Client: How does a small helical binder grip a surface where acidic side chains surround a few hydrophobic ones? The target is UPF0270 protein NTHI1129 from Haemophilus influenzae, and the design is a 65-residue minibinder.

Target sequence: MIIPWQELEAETLDNIVESVILREGTDYGIEELSLNQKKQLLLTQIRNGIALIVWSELHESIDIKNKTEFLKQECKEQECQMN

Starting binder: SNPEKERTIETFIKIIPILVENTIRKYKEKKKEGEDVTIEDLLRAIRKVIRNLIRIAMRILERLQ

In silico complex, binder last:
């Protein structure tokens, strides 16, 4: 499920992006960038239409995914299930 | 349709605690850092998060109808 970032108030959008970074930061927590720097990079990608905020039903989590890769992966999974 | 509406409602019900938990985490970190934050500040922040998520869910449900 794609969550429309344009409908989010700035504080809610910030909360979502921060939650994603901190969850993934457990896996990548020693990167060169601070939490705020990672947050600004993701926000820029979202605002430019490069990234999407996605609810994953399988993982019951919020993810930020590359738009082109997400749409390609959804198509591939749907074809596998149909056949 | 009904299944899509039910899925949307269930999704946002599950998103709310995720964002509330992060809001509480931020409050606890500020308090540990010695900032003067109150329980009223926390509750106000939580109310704002929930209100915004409900508004978005309602807009999505309107498009499904």
């Amino acid at each position: 499920m794609i969550i429309p970032w344009q409908e989010l108030e700035a504080e809610t959008l910030d909360n979502i992006v921060e939650s994603v970074i901190l969850r993934e930061g457990t896996d990548y927590g020693i990167e060169e960038l601070s939490l705020n720097q990672k947050k600004q990079l993701l926000l820029t990608q979202i605002r430019n239409g490069i990234a999407l905020i996605v609810w994953s039903e399988l993982h019951e989590s919020i993810d930020i995914k590359n738009k082109t890769e997400f749409l390609k992966q959804e198509c591939k999974e749907q074809e596998c299930q149909m056949n | 349709s009904n299944p899509e509406k039910e899925r949307t409602i269930e999704t946002f019900i599950k998103i709310i605690p995720i964002l509330v938990e992060n809001t509480i985490r931020k409050y606890k970190e500020k308090k540990k850092e010695g900032e003067d934050v109150t329980i009223e500040d926390l509750l106000r922040a939580i109310r704002k998060v929930i209100r915004n998520l409900i508004r978005i869910a309602m807009r999505i449900l309107e498009r499904l109808q």

Consultant: It has to cover the nonpolar patches while giving the carboxylates partners or leaving them in water. The binder's first helix runs past the target's M1, W55, I62, N15 and E18, and its second faces E7, E9, E11 and T12. All structures and binding outcomes here are computed predictions, not measurements. Each trial is compared with the baseline, the best design so far, and mutations always refer to the binder.

Client: In the first helix, I15 rests against the target's W55 and I62. What does I15F do?

Consultant: Predicted affinity decreases. The phenylalanine keeps both partners and also reaches the target's I3, but binder R7 loses its salt bridge to target E57. The larger ring may shift the helix, so that a local gain costs contacts farther along.

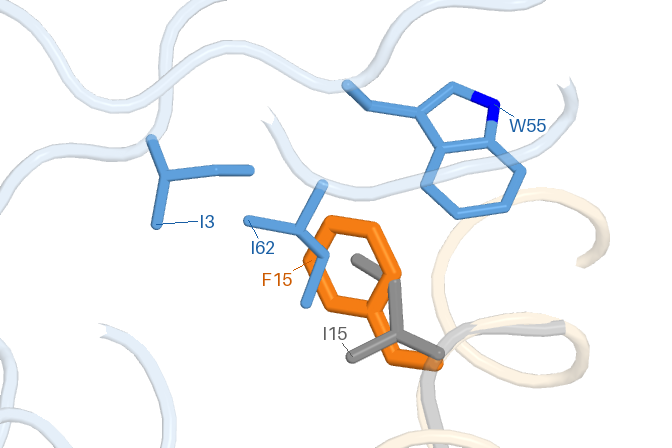
I15F beside target I3, W55 and I62, with the old side chain gray, the new one orange and target residues blue. Only one of the repeated predictions is pictured each time, with dashes for its possible hydrogen bonds; the text counts only contacts that most of the models share.

Client: What about T8V/T11I? Binder T8 only grazes target M1, while T11 lies against M1 and W55.

Consultant: The calculation shows no real preference, so the baseline stays. Both new side chains meet the same partners as before. Each swaps a hydroxyl for a nonpolar group while keeping threonine's branched shape, which may be why so little changes.

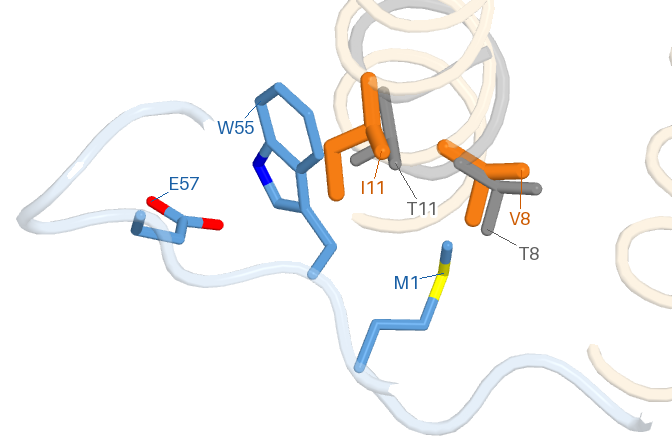
T8V/T11I near target M1, W55 and E57.

Client: In the second helix, L53 just brushes target T12. How does L53Q fare?

Consultant: It is inferior by the score. Glutamine makes only marginal contact with target L8 and T12, and on the other helix binder I18 and L19 lose contacts with target W55 and N15, respectively. The leucine may help hold the two helices together, a job that suits a polar amide less well.

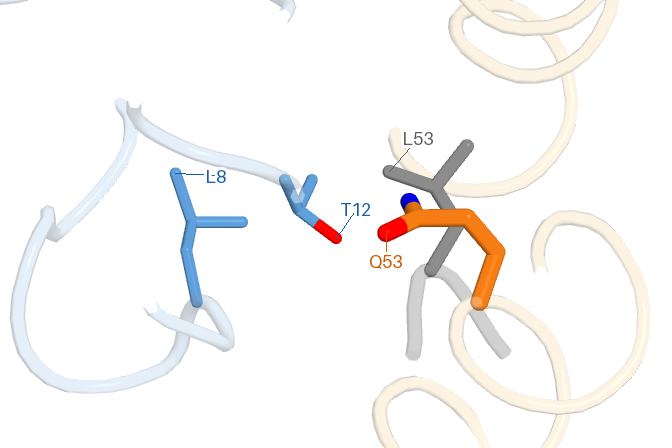
L53Q with target L8 and T12.

Client: Binder R55 forms a salt bridge with target E9. What happens with R55K?

Consultant: Predicted affinity is about the same, and arginine stays. Lysine also bridges to E9, which suggests that either positive group can serve this carboxylate.

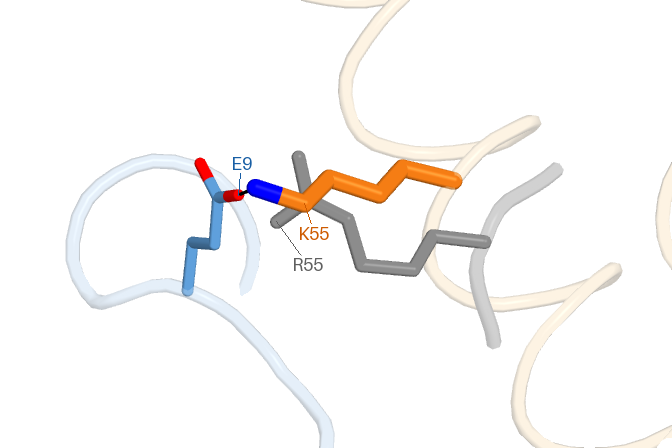
R55K opposite target E9.

Client: Binder T23 hydrogen-bonds to target N15. What is the result of T23I?

Consultant: The calculation favors it, and T23I enters the baseline. Isoleucine cannot make that bond and scarcely reaches N15. Elsewhere, binder V49 now meets target T12, and binder N52 hydrogen-bonds to the backbone of target E7. The second helix may settle better, but the contacts at position 23 do not themselves explain the gain.

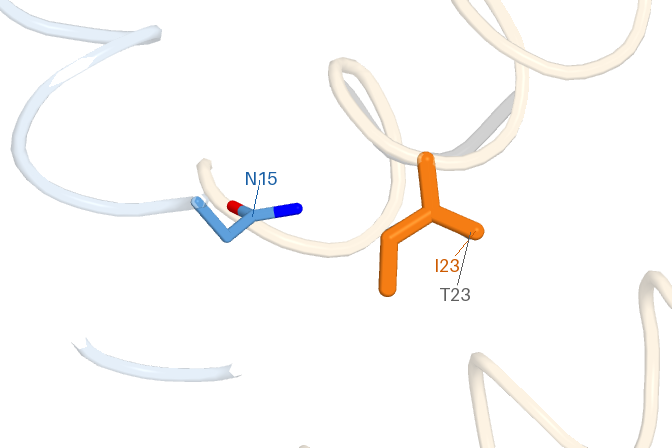
T23I next to target N15.

Client: Binder K14 lies against target W55 and E60 and forms a salt bridge with the latter, while R59 pairs with target E7. What does K14G/R59I give?

Consultant: It is level by the score and is not kept. Glycine and isoleucine hardly touch the target, both salt bridges disappear, and binder R63 also loses its bridge to E7. Exposed ion pairs often contribute little because water competes for them. New contacts, such as binder I18 with target I62, may also compensate.

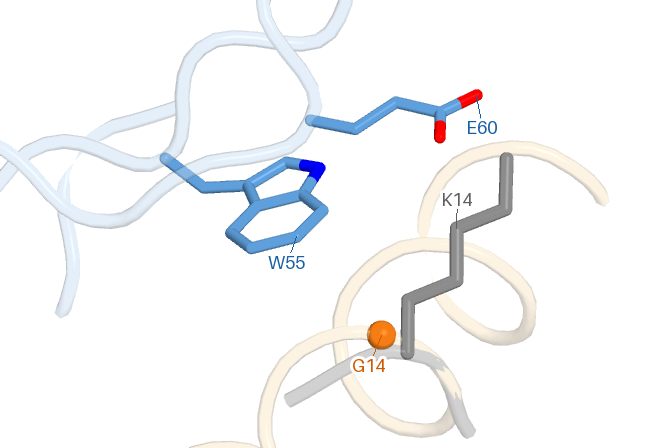
K14G with target W55 and E60.

Client: And T11I/L19A? Binder T11 sits on target M1 and W55. L19 lies against target N15 and I16, with a backbone hydrogen bond to N15.

Consultant: This pair is disfavored by the calculation. Binder I11 keeps the threonine's partners, whereas A19 keeps the backbone bond but loses the side-chain packing. A methyl group probably cannot fill the space leucine occupies. That makes L19A the likelier cause, although this trial does not separate the two.

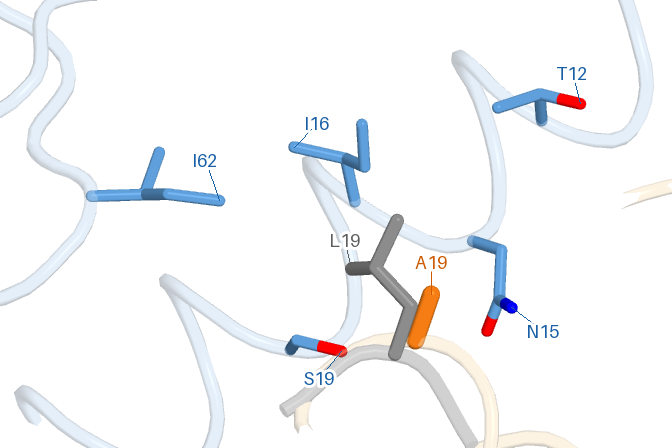
L19A among target T12, N15, I16, S19 and I62.

Client: In the baseline, V49 presses on target T12. How does V49L compare?

Consultant: The leucine variant is inferior by the score. It still touches T12, but binder K48 loses its salt bridge to target E11, and N52 loses its bond to the backbone of target E7. The longer side chain plausibly nudges its neighbors out of position.

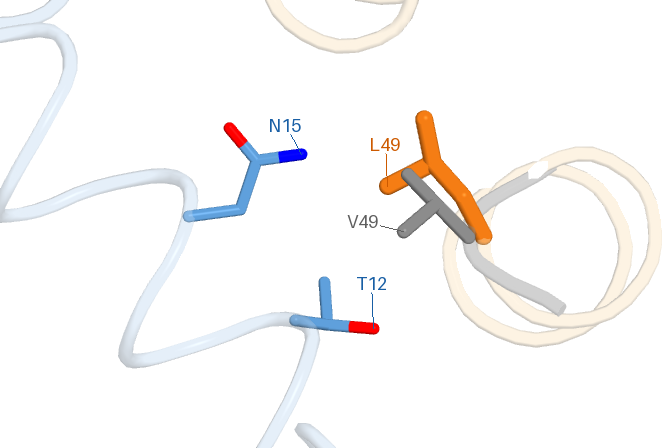
V49L near target T12 and N15.

Client: Binder K30 has no lasting contact with the target, and K48 pairs with target E11. What about K30A/K48R?

Consultant: Predicted affinity increases, and both mutations join T23I in the baseline. Binder R48 keeps the bridge, V49 gains contact with target E11, and A30 stays clear of the target. Arginine's broad guanidinium group may engage the carboxylate better, while alanine may steady the first helix. Since they arrive together, neither can take the credit alone.

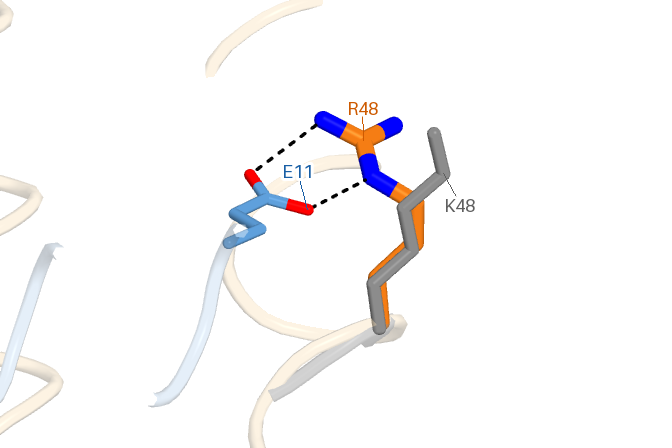
K48R opposite target E11.

Client: Consider I23N/K26Q. Binder I23 only skims target N15, while K26 forms salt bridges with target D14 and E18 and lies along the latter.

Consultant: The calculation finds little difference, so the baseline holds. Binder N23 hydrogen-bonds to N15, and Q26 replaces the salt bridges with a hydrogen bond to E18. A neutral donor may be enough for this acidic patch, or the two mutations may offset each other.

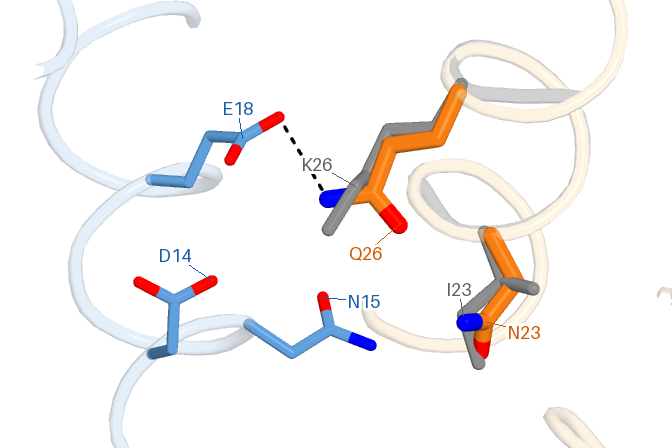
I23N/K26Q with target D14, N15 and E18.

Client: Binder I18 leans on target W55. What does its isomer do, in I18L?

Consultant: Predicted affinity decreases. Leucine still meets W55 and no other contact is lost, so the contacts leave this unexplained. Moving the branch point might alter the fit against the indole ring.

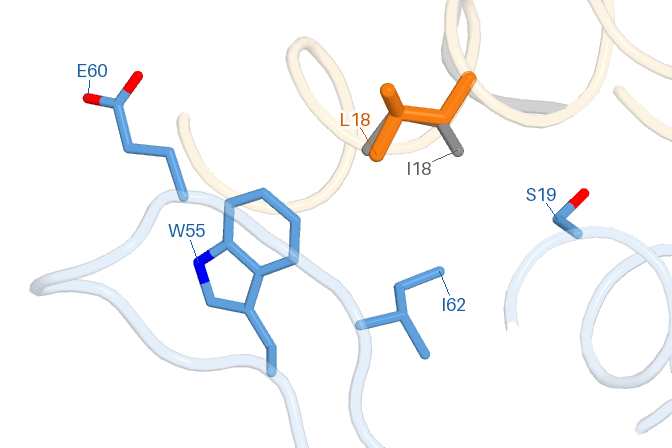
I18L among target S19, W55, E60 and I62.

Client: What does T11I do by itself, where threonine touches target M1 and W55?

Consultant: It roughly ties with the baseline by the score and is not adopted here. Isoleucine covers the same two residues, so this spot seems to accept either branched side chain. That also strengthens the suspicion that L19A causes the decline in T11I/L19A.

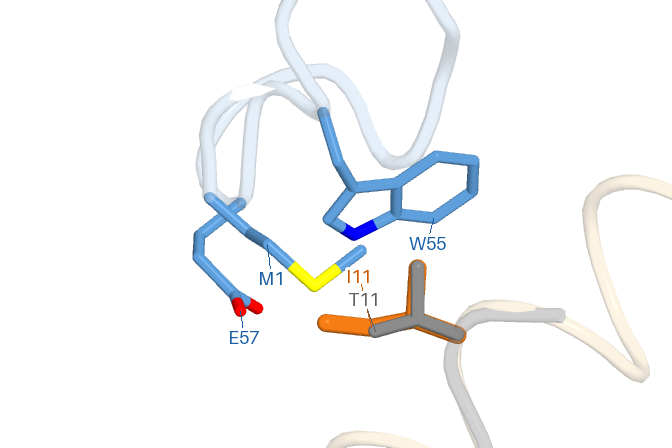
T11I near target M1, W55 and E57.

Client: Binder N52 hydrogen-bonds to target T12 and to the backbone of E7 and E9, and it rests against E9. How does N52K fare?

Consultant: It is strongly disfavored by the calculation. No reliable bound arrangement emerges, so there are no new contacts to describe. Asparagine's short amide can both donate and accept hydrogen bonds close to the target's loop. Lysine is longer and only donates, so it probably cannot reproduce that network, however acidic the surroundings.

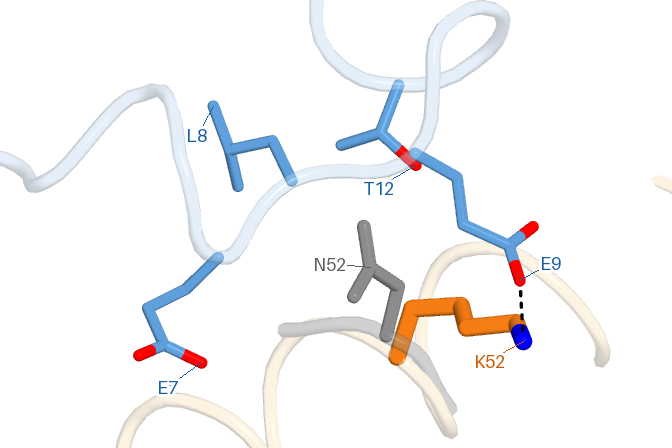
N52K with target E7, L8, E9 and T12.

Client: What about T11I/I56V? Binder T11 again sits on target M1 and W55, and I56 lies against target E7 and L8.

Consultant: The pair is superior by the score, and both mutations are carried forward. Binder I11 keeps the same partners, V56 now meets target P4 and E7, and L53 gains packing with target T12. T11I alone makes no difference on this same baseline, so the gain points to I56V, by itself or in concert with it. The smaller valine may let the second helix sit more snugly against the loop.

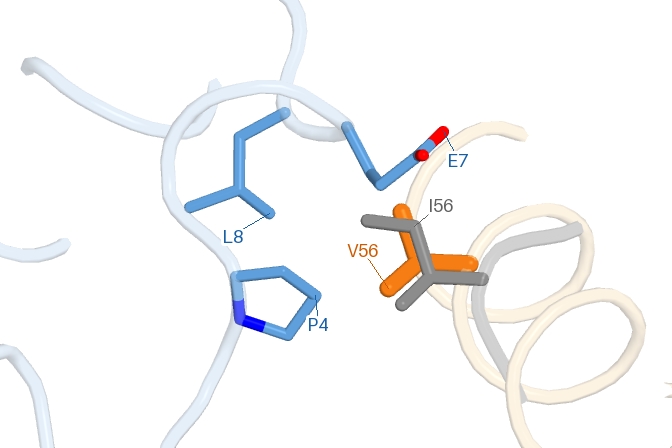
I56V beside target P4, E7 and L8.

Client: Binder K14 touches target W55 and pairs with E60, while K26 bridges target D14 and E18. What follows from K14N/K26A?

Consultant: Predicted affinity decreases. Binder N14 still touches W55 but has no salt bridge, and A26 makes no steady contact. Earlier pairs tolerate glycine at 14 and glutamine at 26, the latter still bonding to target E18. Losing all contact from position 26 is therefore a plausible cause, though it is not isolated.

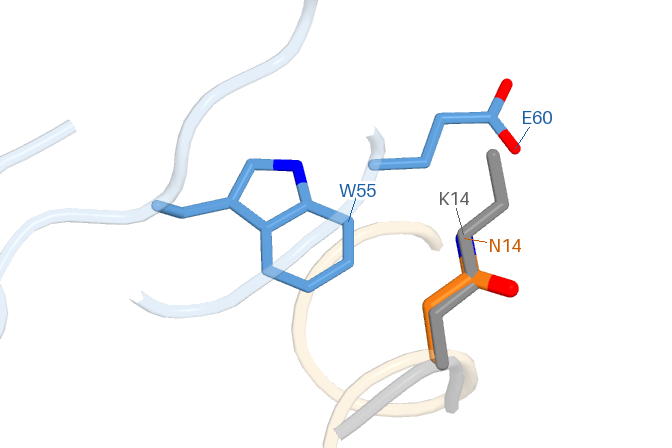
K14N with target W55 and E60.

Client: Binder E21 has no regular partner on the target, and I23 just grazes target N15. What does E21K/I23N do?

Consultant: Predicted affinity is essentially unchanged, and the baseline stands. Binder K21 finds no partner either. N23 hydrogen-bonds to N15, but other contacts lapse, including binder V49 with target T12. As with I23N/K26Q, the added hydrogen bond comes with no net gain.

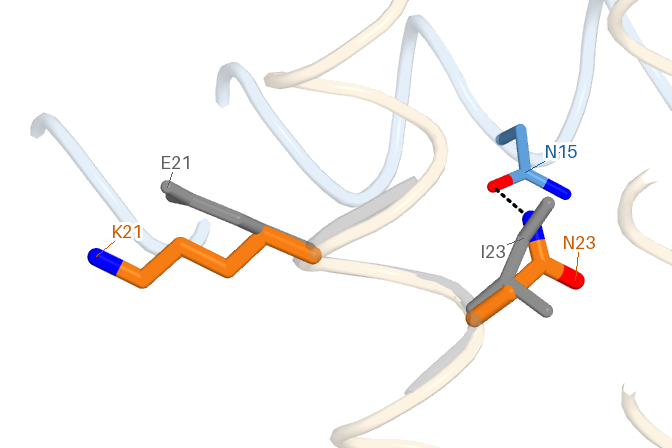
E21K/I23N with target N15.

Client: Which design comes out best overall?

Consultant: The one carrying T11I/T23I/K30A/K48R/I56V. It is far superior to the start by the score, and its interface is predicted with confidence.

Final binder: SNPEKERTIEIFIKIIPILVENIIRKYKEAKKEGEDVTIEDLLRAIRRVIRNLIRVAMRILERLQ

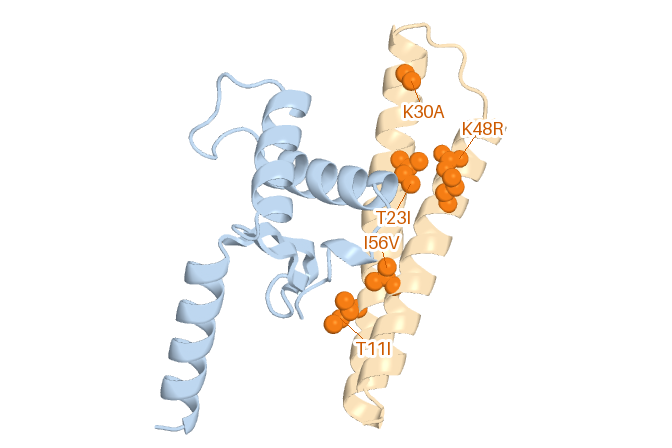
The whole final complex, with the target pale blue, the binder pale orange and side chains that differ from the start as orange spheres.

Client: So what does this target want from a binder?

Consultant: On the first helix, the predictions favor closely fitted aliphatic side chains: isoleucine at 15 against target W55 and I62, isoleucine over leucine at 18, and probably leucine at 19 against target N15 and I16. Position 11 takes threonine or isoleucine. Isoleucine is preferred to threonine at 23, although asparagine is tolerated there in paired mutations.

On the second helix, they favor asparagine at 52, bonding to the target's loop backbone and T12, flanked by compact valines at 49 and 56, with leucine at 53. Around these, positive residues meet the target's acids: binder R48 with E11, arginine or lysine at 55 with E9, and R25 and K26 with E18. The salt bridges from binder positions 14 and 59 appear more dispensable.

The predictions argue against extra bulk at 15 or 49, a polar side chain at 53, and probably against trimming 19 or 26 to alanine. Above all, they disfavor trading the short amide at 52 for lysine, even on so acidic a surface.